The target is a DUF4440 domain-containing protein from Deinococcus.

Target sequence: MKRLLLLSLLTALTGASAQTNKPSDAQLLAGAKTFFAEYLAAHAANDGKRVASLYHDSARIIVTRQSATTGNRTLELTGAQYKKLAVSVPLTETPDRYFNVSYQVKGAFVQISAQRQSLSRGYTAPNILFVQPDAAGRFWIMAEQGVQVVK

Starting binder sequence: DDDDDDVVTTDDGKKVDISNYVKFEHPGLIIYVKEDDDDDDDGDVLVAHKDKDKPVVHKFKLPIRFKK

Backbone model:
Amino acid sequence: MKRLLLLSLLTALTGASAQTNKPSDAQLLAGAKTFFAEYLAAHAANDGKRVASLYHDSARIIVTRQSATTGNRTLELTGAQYKKLAVSVPLTETPDRYFNVSYQVKGAFVQISAQRQSLSRGYTAPNILFVQPDAAGRFWIMAEQGVQVVK
Amino acid sequence: DDDDDDVVTTDDGKKVDISNYVKFEHPGLIIYVKEDDDDDDDGDVLVAHKDKDKPVVHKFKLPIRFKK
């Protein structure tokens, strides 16, 4: 009789319902992958309002400018500050390419790590997003670490 | 990119000398932040489309600082 298999399916559904307090790792990973596809689509559309909508106001955005000749500089923005900039100007550019994308659950966050290629500026550098669902299940960027390389 | 020493044009047609600004790049945006010895919290920030040829910049007043 397959009642033990049905009980195992109910246990899996019970694990999924734990999402009302804390999502499972599998649910976090699936949500982060869907979120990153939206992140890429928003940038491909050059839609500053759509990009801004992905950032939590309290997010911490760190951009490191690496230069061998003038030294490194680090800019830190809140999500609220970034969103003011992003909604106030239209985004118009060739979208960056992301490759070697990986996802790692870190508690309630998912770390999305990639190599970001800026075709317009001619560099490739690491890019990291930390995303987290809210109580309604909507994912937000809570932290971002980007690198630009200046020759 | 040779824009660290140049003059940029704002969307109202005014020219701004960016020789004392640091150019940061975020996907879709260029963010110029003034490297200022002034301890004033009111920082001048210029934002442009990520367009290499002829950036048109938008001016903001935000309490933004960068770390050396």

All structures and binding outcomes here are computed predictions, and none has been measured.

## Candidate 1

What does G28M do in the starting binder?

Prediction: Binding is essentially unchanged. The loop glycine only grazes target L91 and E93, whereas methionine reaches H43, V51 and L91. Losses elsewhere, including binder P63's backbone hydrogen bond to target Q81, may offset the added packing. The starting design remains the running best.

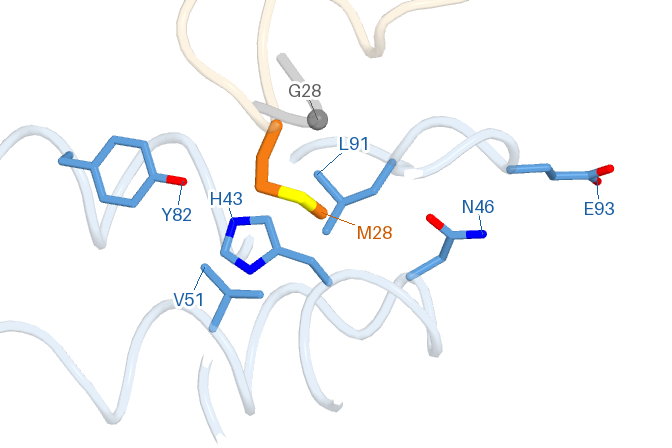
G28M near target H43, V51 and L91, with the old side chain gray, the new one orange and target residues blue. In every panel, a dashed line is a polar contact in that particular model; the text follows the consensus of the predictions, so the two can differ.

## Candidate 2

How does the binder respond to E35K?

Prediction: The mutation is predicted to impair binding. Binder E35 forms a salt bridge with target R73, which lysine scarcely contacts. Placing a positive charge near that arginine is probably unfavorable.

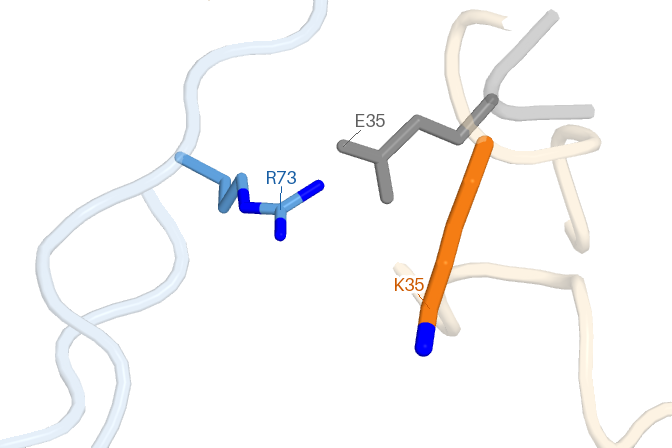
E35K beside target R73.

## Candidate 3

What follows from H26F/H58E?

Prediction: Together they are predicted to impair binding. Binder H26 hydrogen-bonds to target Y82 and E144; phenylalanine cannot, and instead lies against V63, L75, L77 and Y82. At binder position 58, glutamate gives up histidine's contact with the nonpolar target V89. Either change could be responsible.

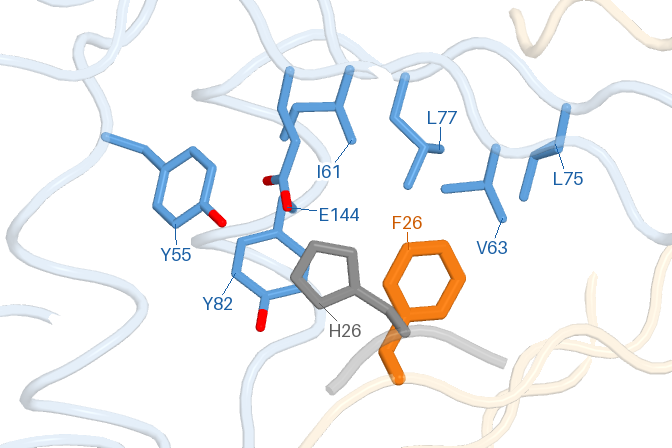
H26F among target V63, L75, L77, Y82 and E144.

## Candidate 4

What is the effect of V47L?

Prediction: Leucine is predicted to impair binding. It meets the same target residues as valine, L85 and V89, while binder K50 loses its salt bridge to target D96. Valine's compact, branched shape may suit this strand better, though the contacts do not settle the cause.

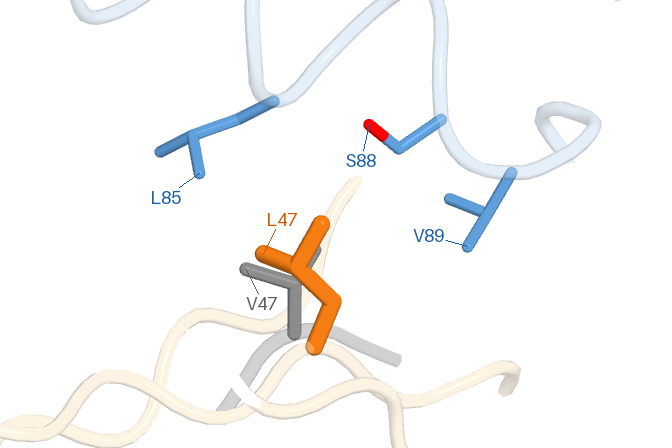
V47L with target L85, S88 and V89.

## Candidate 5

How does D4Q/H58F fare?

Prediction: This pair is predicted to impair binding. Binder position 4 has no lasting target contact in either form. Binder F58 keeps histidine's contact with target V89 and adds P90, so the local packing does not explain the decline.

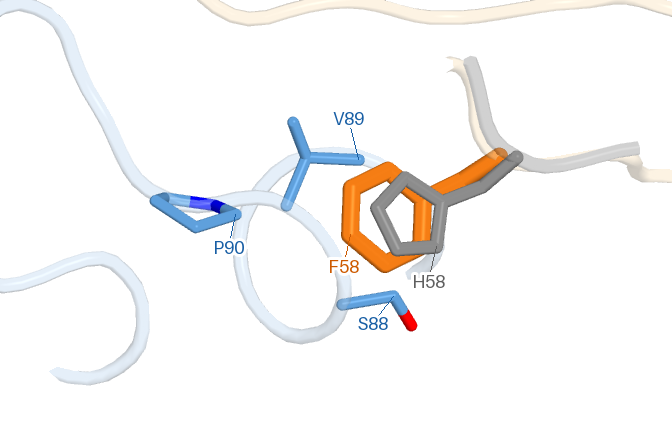
H58F next to target S88, V89 and P90.

## Candidate 6

What happens with F66T?

Prediction: Binding stays about level. Binder F66 rests against target R73 and L75, while the smaller threonine only brushes them and T74. The aromatic ring therefore seems dispensable, though the running best retains it.

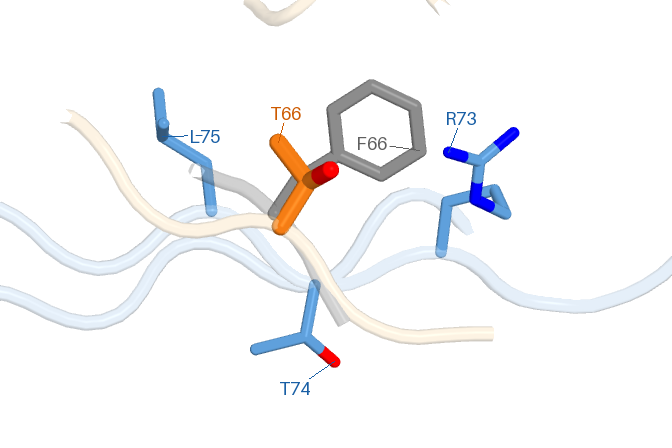
F66T alongside target R73, T74 and L75.

## Candidate 7

Where does D4E leave the binder?

Prediction: Binding is about the same, and the mutation is not kept. Neither acidic side chain makes steady contact with the target, so a slightly longer one in this binder loop probably matters little.

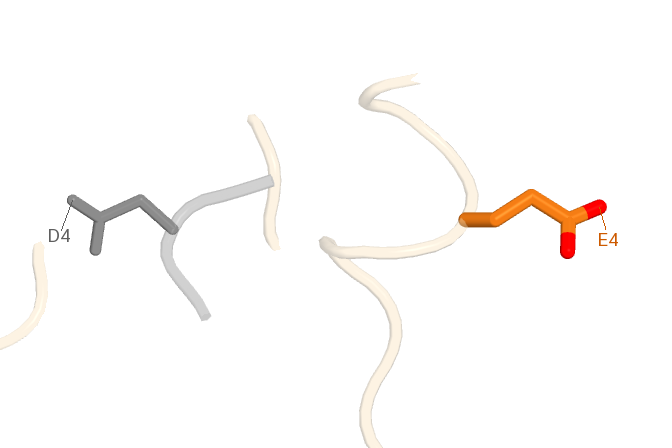
D4E, with the old binder laid onto the new pose and no target residue near enough to draw.

## Candidate 8

What comes of E35Q/K68Y?

Prediction: The combination is predicted to impair binding severely. It removes binder E35's salt bridge to target R73 and replaces the terminal K68, which lightly touches target N72 and R73. The candidate cannot be placed reliably on the target, leaving its contacts and each mutation's share unknown.

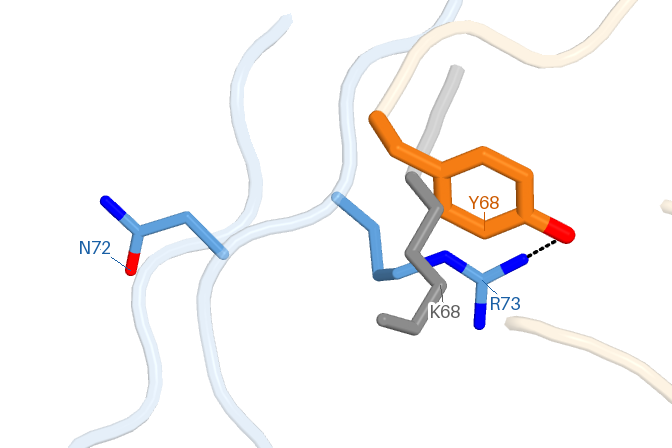
K68Y near target N72 and R73.

## Candidate 9

How does D51N/I64V/R65Y compare with the running best?

Prediction: The trio is predicted to impair binding. Binder N51 comes faintly into contact with target T92, and V64 adds L75 to isoleucine's contact with L77. Binder Y65, replacing a loosely engaged arginine, leans on target E76 and forms a backbone hydrogen bond with it. Binder F66 loses target L75, but no clear cause emerges.

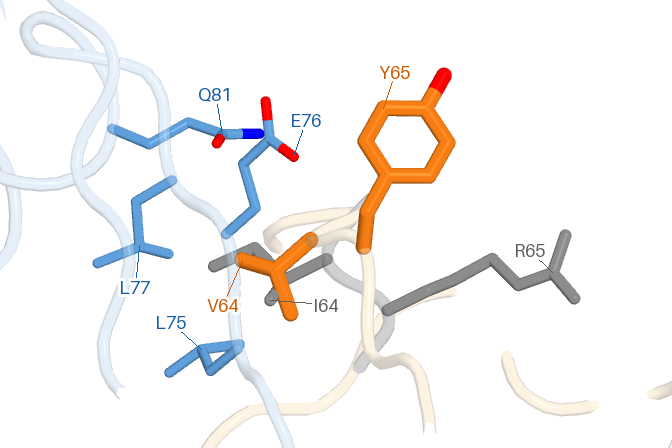
I64V/R65Y with target L75, E76, L77 and Q81.

## Candidate 10

What does D1S/H49Y do?

Prediction: These mutations are predicted to impair binding. Binder position 1 stays free of steady target contacts. Tyrosine at 49 extends histidine's contact with target P90 to V89, while binder F66 loses target L75. The contacts do not show which mutation is costly.

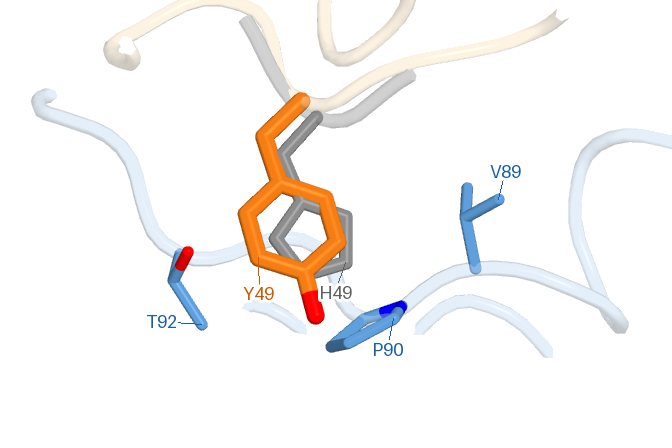
H49Y beside target V89, P90 and T92.

## Candidate 11

What is the outcome of F66E?

Prediction: Glutamate is predicted to impair binding. It makes a salt bridge with target R73 but gives up phenylalanine's packing against L75. Since threonine is tolerated with little packing, the cost may come from putting a charge near that nonpolar leucine.

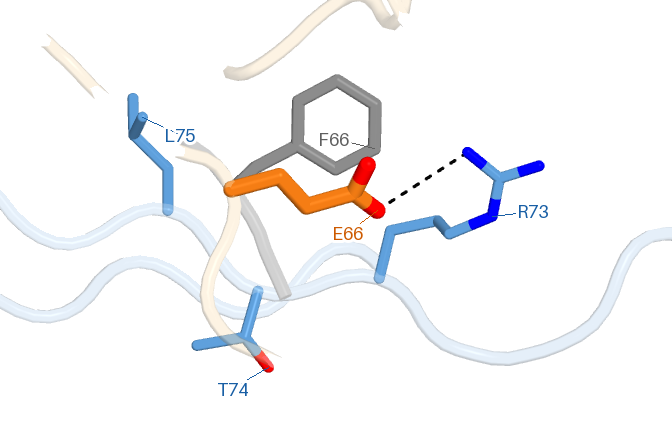
F66E with target R73, T74 and L75.

## Candidate 12

How does the binder take F24D/G28H/I64L?

Prediction: The set is predicted to impair binding sharply, and no dependable pose emerges. In the running best, binder F24 nestles among target V63, R65, R73, T74 and L75, G28 skims L91 and E93, and I64 touches L77. Replacing the well-surrounded ring with a small charged group is a plausible cause, but it is not tested alone.

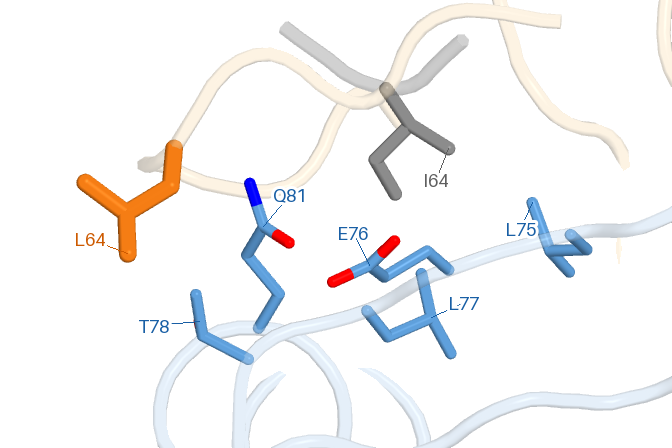
I64L near target L75, L77 and Q81, with the variant laid onto the earlier design's pose.

## Candidate 13

What results from H26T/R65K?

Prediction: The pair is predicted to improve binding and becomes the running best. Binder T26 keeps histidine's hydrogen bond and packing with target Y82 but lets go of E144. Binder K65, like the arginine before it, is barely engaged, just grazing target L75. Threonine may fit this strand more comfortably, although neither mutation is isolated.

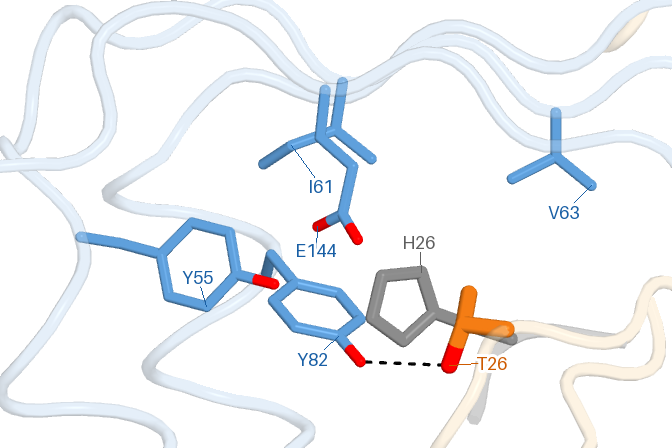
H26T among target V63, Y82 and E144.

## Candidate 14

What does V47H change?

Prediction: Histidine is predicted to impair binding. Binder V47 sits against target L85, whereas histidine finds no steady partner and neighboring binder L46 takes up that contact. Together with V47L, this suggests a preference for a small nonpolar side chain.

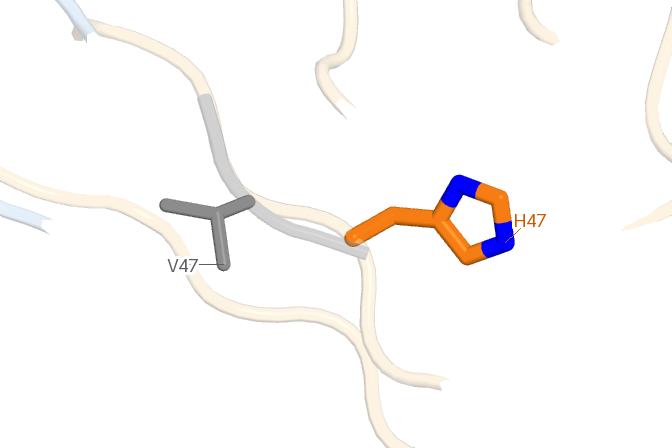
V47H, with the old binder laid onto the new pose and no target residue within drawing range.

## Candidate 15

How does K67L fare?

Prediction: It is predicted to impair binding. Binder L67 preserves lysine's backbone hydrogen bond with target T74 and adds packing against I62, T74 and E76. However, binder I64 loses target Q81 and binder F66 loses target L75, so the local gain may unsettle the surrounding loop.

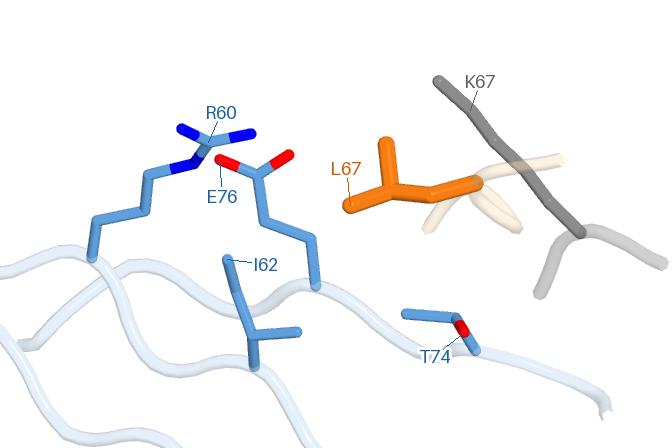
K67L with target I62, T74 and E76.

## Candidate 16

What happens when G28M/E35K is applied to the running best?

Prediction: The combination is predicted to impair binding. Binder M28 reaches target G48, V51 and L91, where glycine only skims H43 and Y82. Binder K35 forfeits the salt bridge to target R73. The earlier single mutations point to E35K as the likelier cause.

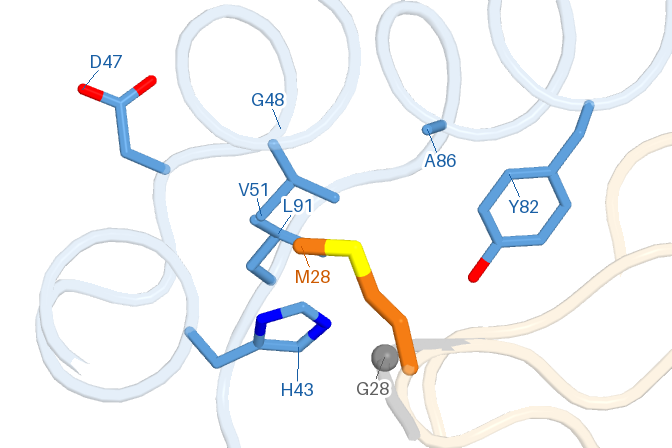
G28M near target H43, G48, V51 and L91.

## Candidate 17

What is the effect of E25S/E35D/L62M?

Prediction: Together they are predicted to improve binding, giving a new running best. Binder S25 retains the backbone hydrogen bond to target Q148 but sheds glutamate's salt bridge to R121 and hydrogen bond to Y123. Binder D35 stays negative but no longer pairs steadily with target R73. Binder M62 adds target Q81 to leucine's contacts with K84 and L85. Credit cannot be assigned, but neither salt bridge appears essential.

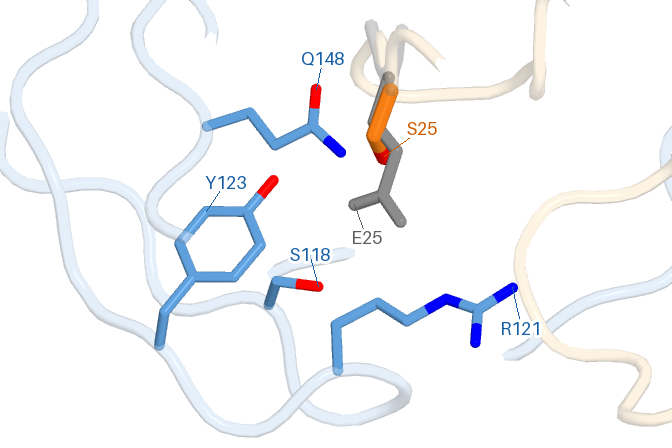
E25S with target R121, Y123 and Q148.

## Candidate 18

What does H49Y do by itself?

Prediction: Here it is predicted to improve binding, and it joins the running best. Both histidine and tyrosine lie against target V89 and P90, though the larger ring may cover them better. Binder P27 and K50 gain hydrogen bonds involving the backbone, to target Y82 and T92 respectively, while binder T26 loses its bond to Y82. The contrast with D1S/H49Y could reflect D1S or the mutations adopted since.

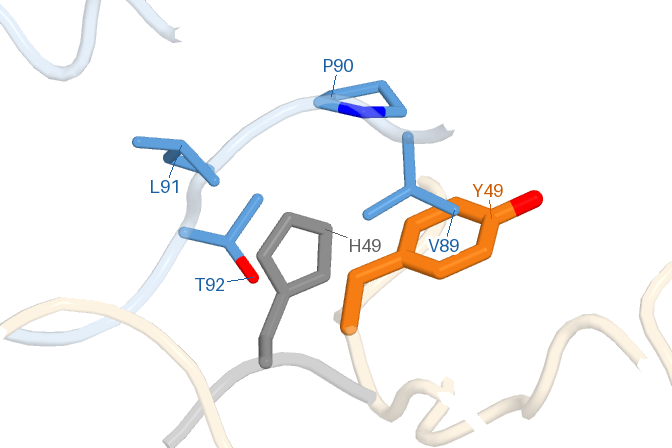
H49Y beside target V89, P90, L91 and T92.

## Candidate 19

What follows from S25F/P27H/F66Y?

Prediction: The trio is predicted to impair binding greatly. Binder F25 keeps serine's contacts with target Q148 and adds R121. Binder H27 trades proline's contact with target R116 for packing against Y82 and E144 and a hydrogen bond to E144. Binder Y66 hydrogen-bonds to target R73 but leaves L75. Elsewhere, binder I31 loses target L85 and binder K50 loses its bond to T92. These shifts do not readily explain so large a drop.

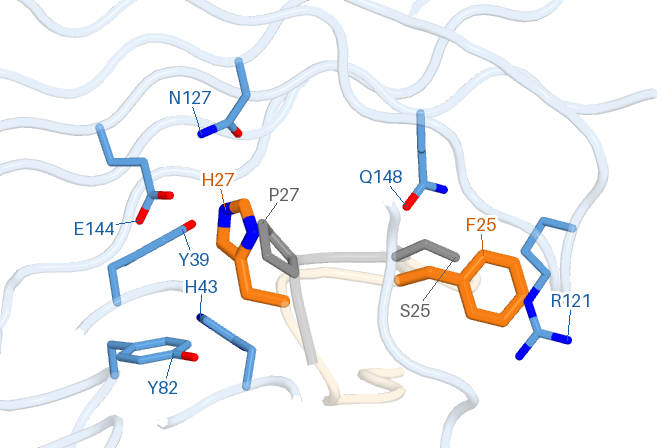
S25F/P27H among target Y82, R121, E144 and Q148.

## What the predictions favor

The best design overall is candidate 18, carrying E25S/T26 in its central strand and, in full, the mutations E25S/H26T/E35D/H49Y/L62M/R65K. It is predicted to bind far better than the starting design, with a confidently modelled interface.

Final binder sequence: DDDDDDVVTTDDGKKVDISNYVKFSTPGLIIYVKDDDDDDDDGDVLVAYKDKDKPVVHKFKMPIKFKK

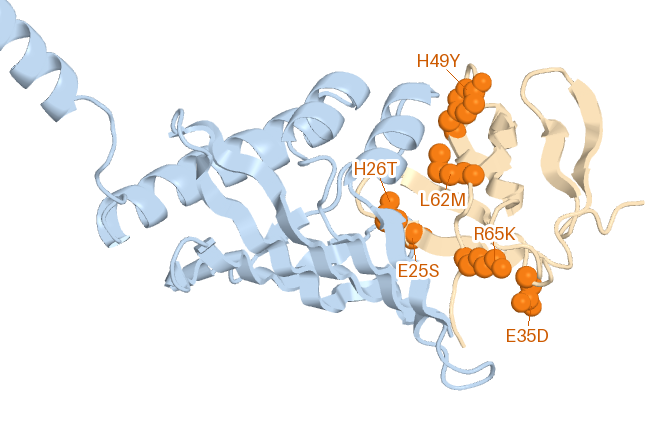
The final complex, with the target pale blue, the binder pale orange and side chains that differ from the start as orange spheres.

The predictions favor largely nonpolar coverage of target L85, V89 and P90, supplied by binder L29, I31, V47, Y49, F60 and M62. Compact valine is preferred at 47, and tyrosine suits 49 in the final setting. Binder F24 and I64 provide hydrophobic partners for target L75 and L77, while position 66 accepts phenylalanine or threonine.

Backbone hydrogen bonds join binder K23 and S25 to target Q148, P27 to Y82, and K67 to T74. Small polar residues at binder positions 25 and 26 and an acidic one at 35 belong to the favored combinations, though their separate contributions are unknown.

The predictions argue against lysine at binder position 35, leucine or histidine at 47, glutamate at 66 and leucine at 67. More tentatively, they caution against a charge at 24 or bulky rings at 25–27. Added contacts or salt bridges alone are no reason to expect tighter binding.